# Designing a minibinder for a Panicum virgatum replication factor A domain protein

The target is the Replication factor A C-terminal domain-containing protein from Panicum virgatum.

Target sequence: MPQQEISYLADLQRIDPYDFPTNGCLCTVTIARLIADVPWWFPSCTRCGKACTAEGNTFRCYQCDCSNYKYKYKLSFIATDGTAEAEMICFGPVAQRIVGRSVDSMMRTVRRDEDFPLDIAGIVSHKFTFAINMTSQSFYTRIKKYMVTSIITSYGRQRAIPHLPAPAPAAQPSEH

Starting binder: DRREAMKFFLRKIWEAYQEGVMSEENVENLLWLMADEDPEFKKFLKEFEKSGDLKEFIEKVLSQ

Nothing here rests on measurement; every structure and outcome is a computed prediction.

## The central loop and helix 2

Problem: If I introduce M22->S in the binder's central loop, does predicted binding go down?

Solution: Yes, it drops. The methionine rests against the target's T149, while the serine variant cannot be placed on the target with confidence. Lost nonpolar contact is a possible cause, but there is no reliable structure to check.

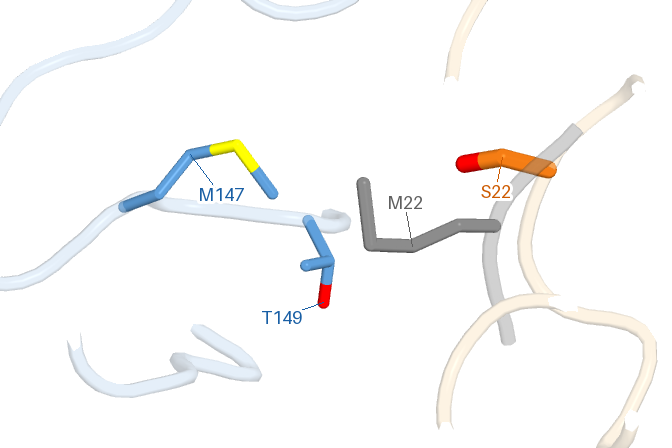
M22->S is overlaid on the earlier pose near M147 and T149, with the old side chain gray, the new one orange and target residues blue. The close-ups each come from a single predicted structure, whose polar contacts are dashed; the text goes by what most predictions agree on, which may be fewer bonds.

Problem: Is modelled complex formation favoured or disfavoured by M34->S in helix 2?

Solution: Strongly favoured, and the change is kept. Methionine only grazes the target's S136, whereas serine hydrogen-bonds to it. The binder's M22 also gains contact with target N133, and its E37 with Q137. A small polar side chain probably suits this spot better and lets the helix settle closer.

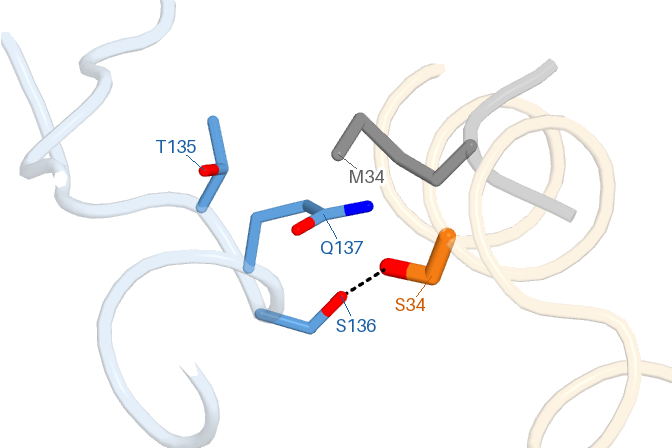
M34->S is shown with target T135, S136 and Q137.

## Helix 1 and the end of helix 2

Problem: Does M6->Q in helix 1 reduce the binder's predicted affinity?

Solution: Yes, it reduces it. Methionine lies against the target's Y140, but glutamine makes no lasting contact. Though similar in length, the polar amide is probably a poorer partner for an aromatic ring.

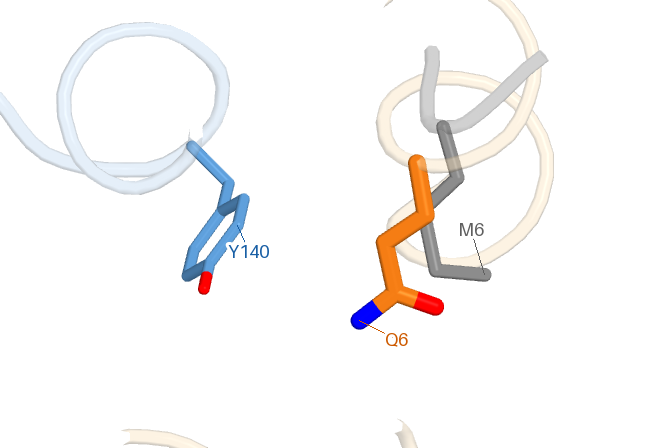
M6->Q is shown with target Y140.

Problem: Could E15->G in helix 1 give the binder a tighter modelled hold?

Solution: No, the hold stays similar, and the change is not kept. Both residues merely brush the target's T22, so the glutamate seems to contribute little. A new contact between binder E19 and target N23 brings no clear benefit.

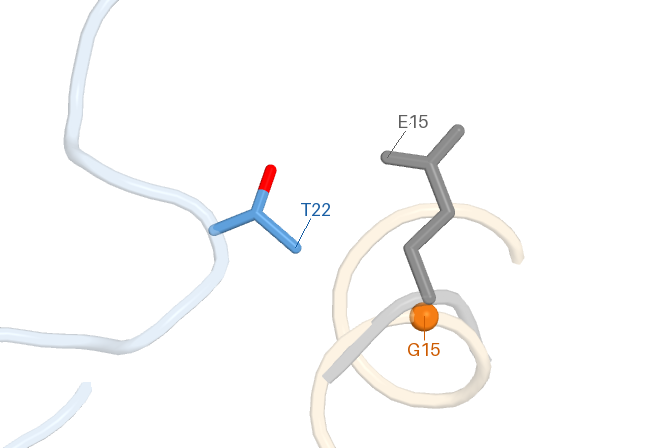
E15->G is shown with target T22.

Problem: Is predicted binding preserved, improved or reduced following E37->K in helix 2?

Solution: Reduced. Glutamate forms a salt bridge with the target's K145 and a backbone hydrogen bond to Q137. Lysine still touches Q137 but loses both bonds, and binder L33 leaves target F91. The likely cause is that a positive charge now faces another.

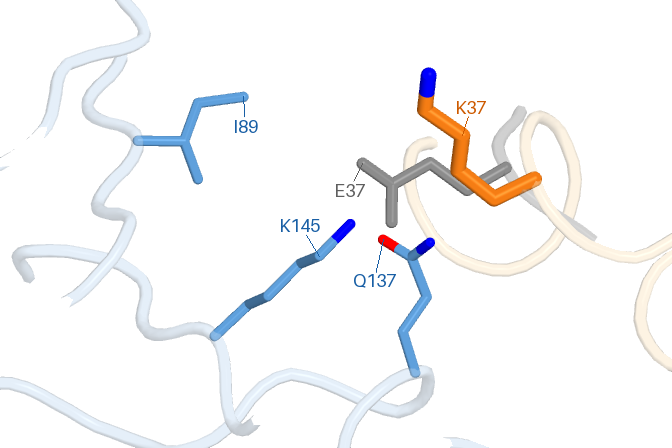
E37->K is shown with target I89, Q137 and K145.

Problem: Is the computed effect of A5->M in helix 1 on affinity enhancing, neutral or detrimental?

Solution: Enhancing, so it joins S34 in the best design so far. Alanine reaches only the target's Y140, while methionine also meets Y18 and F139. The long, flexible side chain appears to fill this aromatic cluster, outweighing the loss of binder M22's contact with target N133.

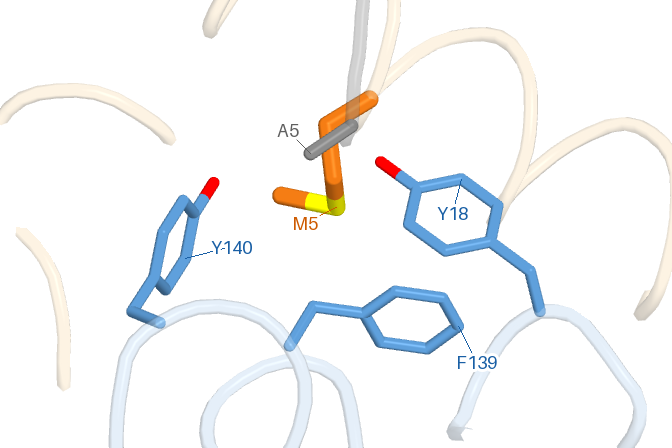
A5->M is shown with target Y18, F139 and Y140.

Problem: If I introduce F9->Y in helix 1, does predicted binding go down?

Solution: No, it goes up, and the change is carried forward. The ring still sits against the target's T135, S136 and F139, and tyrosine adds hydrogen bonds to the backbone of M134 and S136. Binder M22 also regains target N133. The hydroxyl probably helps by finding polar partners without sacrificing any packing.

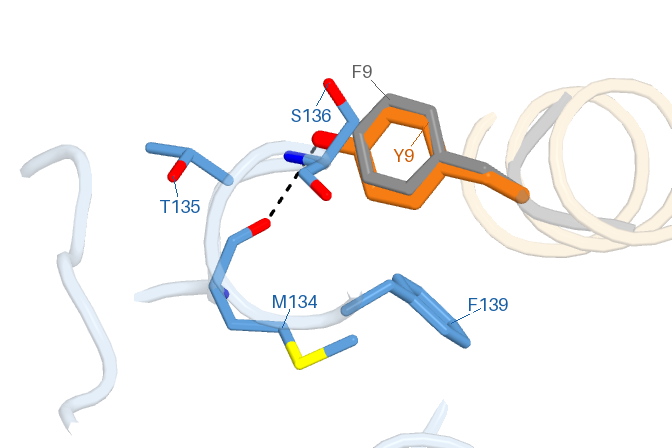
F9->Y is shown with target M134, T135, S136 and F139.

## Helix 2 and the loops

Problem: Is modelled complex formation favoured or disfavoured by L30->F in helix 2?

Solution: Neither, so leucine stays. It touches the target's T135 and M147; phenylalanine keeps M147 and trades T135 for N133 and T149. Binder N29 and L33 gain contact with M147 as N26 loses it. The larger ring seems to redistribute the packing without improving it.

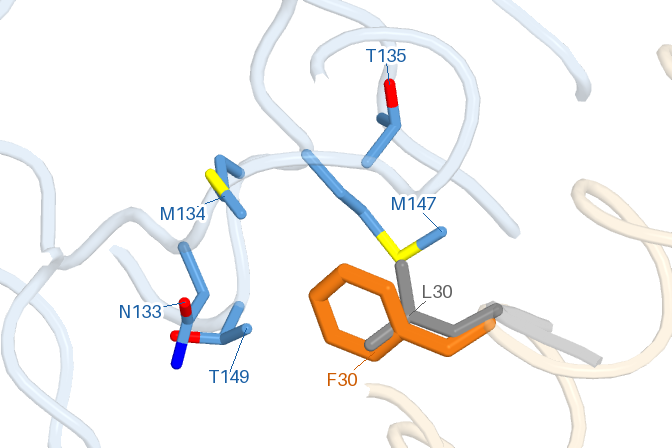
L30->F is shown with target N133, M134, T135, M147 and T149.

Problem: Does the loop change E49->L reduce the binder's predicted affinity?

Solution: Yes, it reduces it. Glutamate only skims the target's K50 and Q63, and leucine has no stable partner, though binder M22 picks up target T149. Such faint contacts hardly explain the result; a longer-range attraction to K50 may be lost.

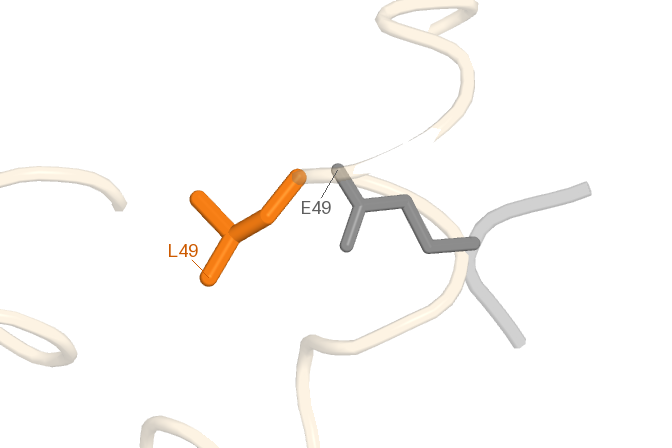
E49->L is shown with the old binder overlaid on the new pose and no target residue near enough to draw.

Problem: Could N29->G in helix 2 give the binder a tighter modelled hold?

Solution: No, a looser one. Asparagine leans on the target's F91, which glycine scarcely reaches. New contacts from binder M22 to target T149 and binder E25 to target P93 do not compensate. Glycine probably leaves a gap and may also destabilise the helix.

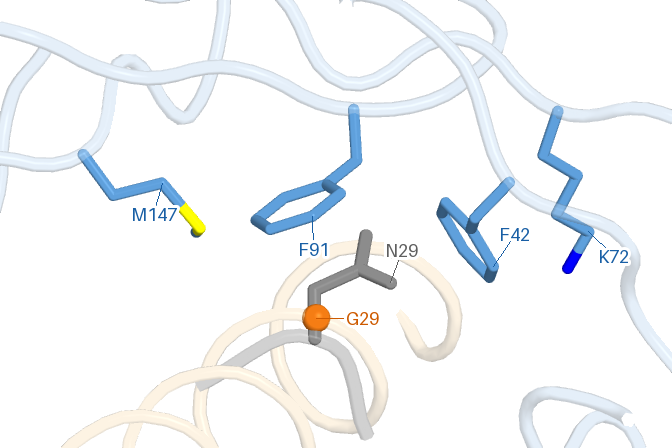
N29->G is shown with target F42, K72, F91 and M147.

Problem: Is predicted binding preserved, improved or reduced following S23->T in the central loop?

Solution: Preserved, and serine stays. Neither residue consistently touches the target, which may be why an extra methyl group matters so little. The neighbouring M22 simply shifts from target N133 to T149.

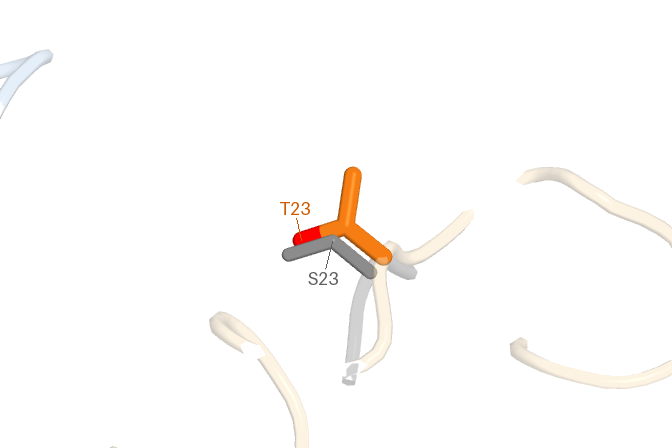
S23->T is shown with no target residue near enough to draw.

Problem: Is the computed effect of L33->M in helix 2 on affinity enhancing, neutral or detrimental?

Solution: Strongly detrimental. Leucine nestles against the target's I89 and T135, and methionine keeps both while adding F91, so the contacts do not explain the drop. Leucine's compact, branched shape may fit better than a longer, more mobile chain.

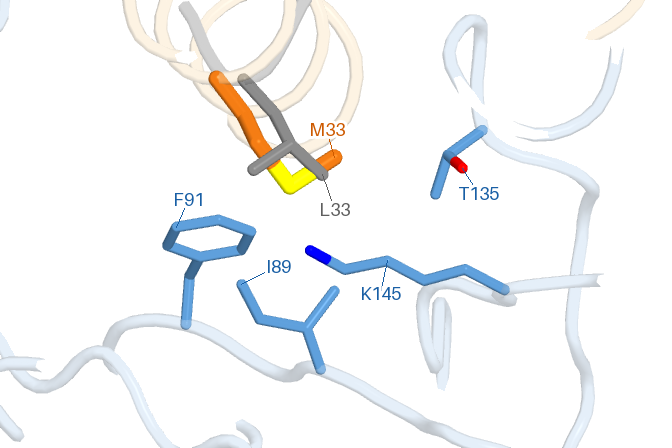
L33->M is shown with target I89, F91, T135 and K145.

## The aromatic patches and the edge near T22 and N23

Problem: If I introduce F8->I in helix 1, does predicted binding go down?

Solution: Yes, it drops. Both residues touch the target's Y18 and F139, but binder M5 loses Y18 and binder D38 loses its hydrogen bond and packing with Y140. Binder K12, M22 and F41 gain contacts with target F139, T149 and Y140, respectively, without making up the difference. The flat ring probably helps seat its neighbours in the aromatic cluster.

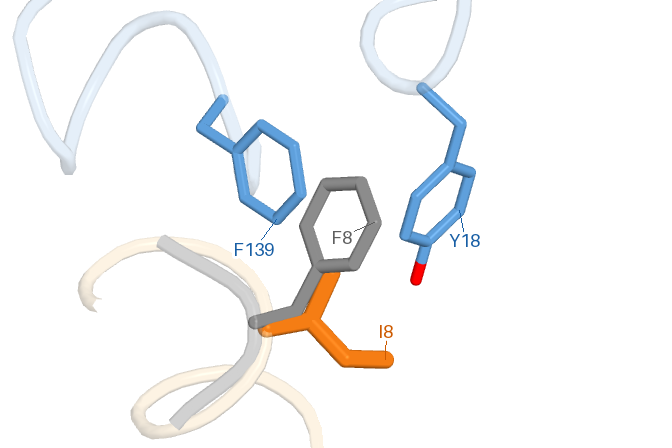
F8->I is shown with target Y18 and F139.

Problem: Is modelled complex formation favoured or disfavoured by W32->M in helix 2?

Solution: Neither, and tryptophan is retained. Both residues contact the target's A51 and F91, with methionine exchanging K74 for F42. Nonpolar bulk seems sufficient here, even without a ring.

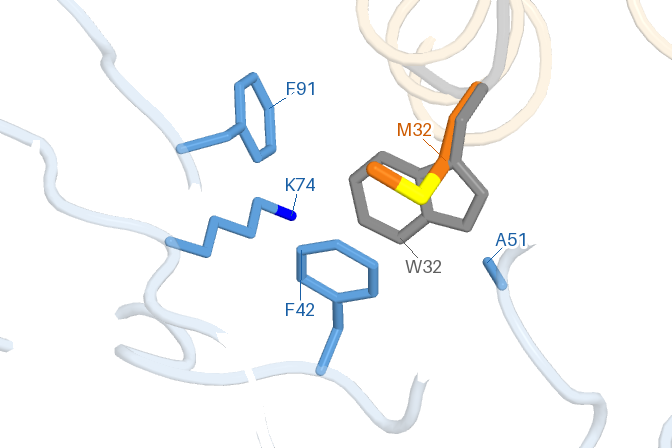
W32->M is shown with target F42, A51, K74 and F91.

Problem: Does R2->I in helix 1 reduce the binder's predicted affinity?

Solution: Yes, it reduces it. Arginine lies along the target's Y140 and hydrogen-bonds to it, while isoleucine makes no persistent contact. Binder D38 also loses its hydrogen bond to Y140, and M5 slips off Y18 and F139. Binder M6 and F41 move onto Y140 and E37 packs against target K145, but this apparently cannot replace arginine's reach and polar tip.

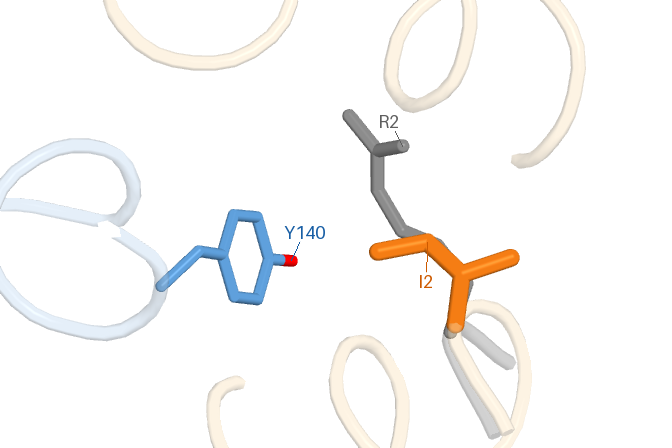
R2->I is shown with target Y140.

Problem: Could A16->L in helix 1 give the binder a tighter modelled hold?

Solution: No, a much looser one. Alanine touches the target's T22, and leucine extends to N23 as well, but binder E19 loses its hydrogen bond to N23. Farther away, binder R2 no longer packs against target Y140, nor M5 against Y18, while M6 and F41 meet Y140. The added bulk probably crowds this polar edge and displaces the helix.

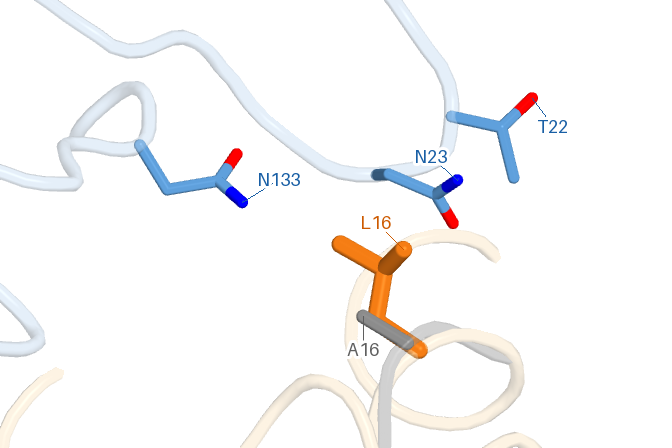
A16->L is shown with target T22, N23 and N133.

Problem: Is predicted binding preserved, improved or reduced following F8->M in helix 1?

Solution: Reduced. Methionine keeps the target's Y18 and F139, and binder K12 gains a hydrogen bond to the Y18 backbone. However, binder M5 loses Y18, R2 loses its packing with Y140, and E19 loses its hydrogen bond to N23. As with isoleucine, being nonpolar seems insufficient without the ring's shape.

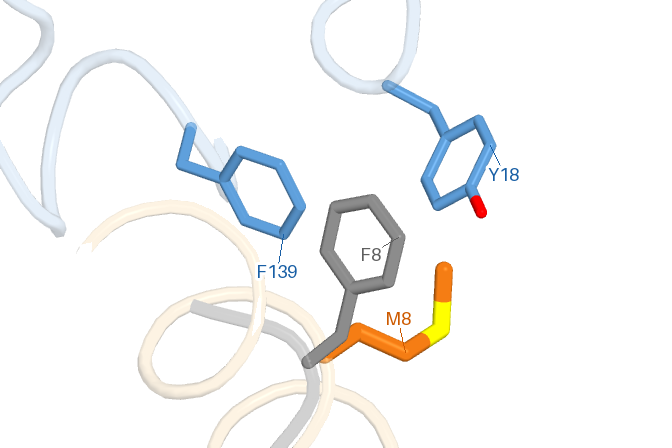
F8->M is shown with target Y18 and F139.

Problem: Is the computed effect of V21->H in the central loop on affinity enhancing, neutral or detrimental?

Solution: Neutral, so valine stays. Histidine keeps valine's contact with the target's N23 and adds a hydrogen bond, while binder E28 gains contact with target K50. The new bond may do little more than replace one made with water.

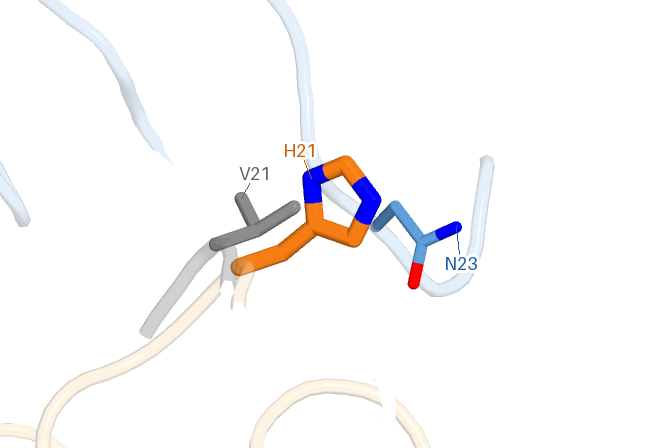
V21->H is shown with target N23.

## The whole interface

The best design overall carries A5->M/F9->Y/M34->S. It is predicted to bind far better than the starting binder, and its interface is modelled with confidence.

Final sequence: DRREMMKFYLRKIWEAYQEGVMSEENVENLLWLSADEDPEFKKFLKEFEKSGDLKEFIEKVLSQ

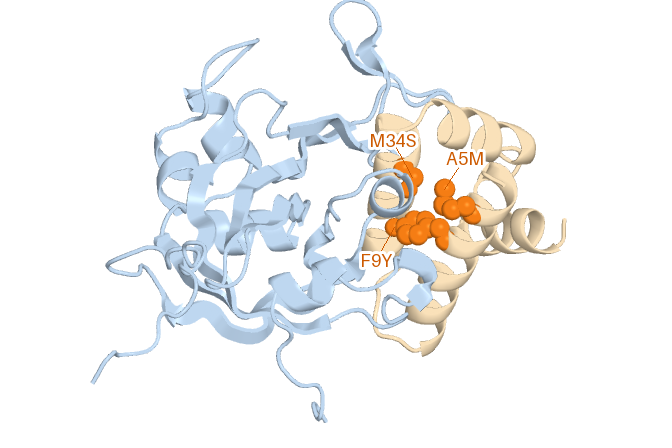
The final complex has the target in pale blue, the binder in pale orange and the side chains that differ from the start as orange spheres.

Around the target's Y18, F139 and Y140, the predictions favour methionine at binder positions 5 and 6, phenylalanine at 8 and arginine at 2. Beside target M134 and S136, they favour well-placed hydroxyls, with tyrosine at binder position 9 and serine at 34.

Along helix 2, they favour leucine at 33 against target I89 and T135, asparagine at 29 against F91, and glutamate at 37 opposite K145. Binder positions 30 and 32 each accept another large nonpolar residue, and 15, 21 and 23 tolerate the changes tried. Position 16 does better small, and the loop residues M22 and E49 are worth keeping.

The predictions argue against bulk at binder position 16, methionine at 33, a positive charge at 37, glycine at 29 and removing the ring at 8. Extra contacts alone do not assure better predicted binding; the favoured changes add packing or hydrogen bonds while leaving the rest of the interface largely intact.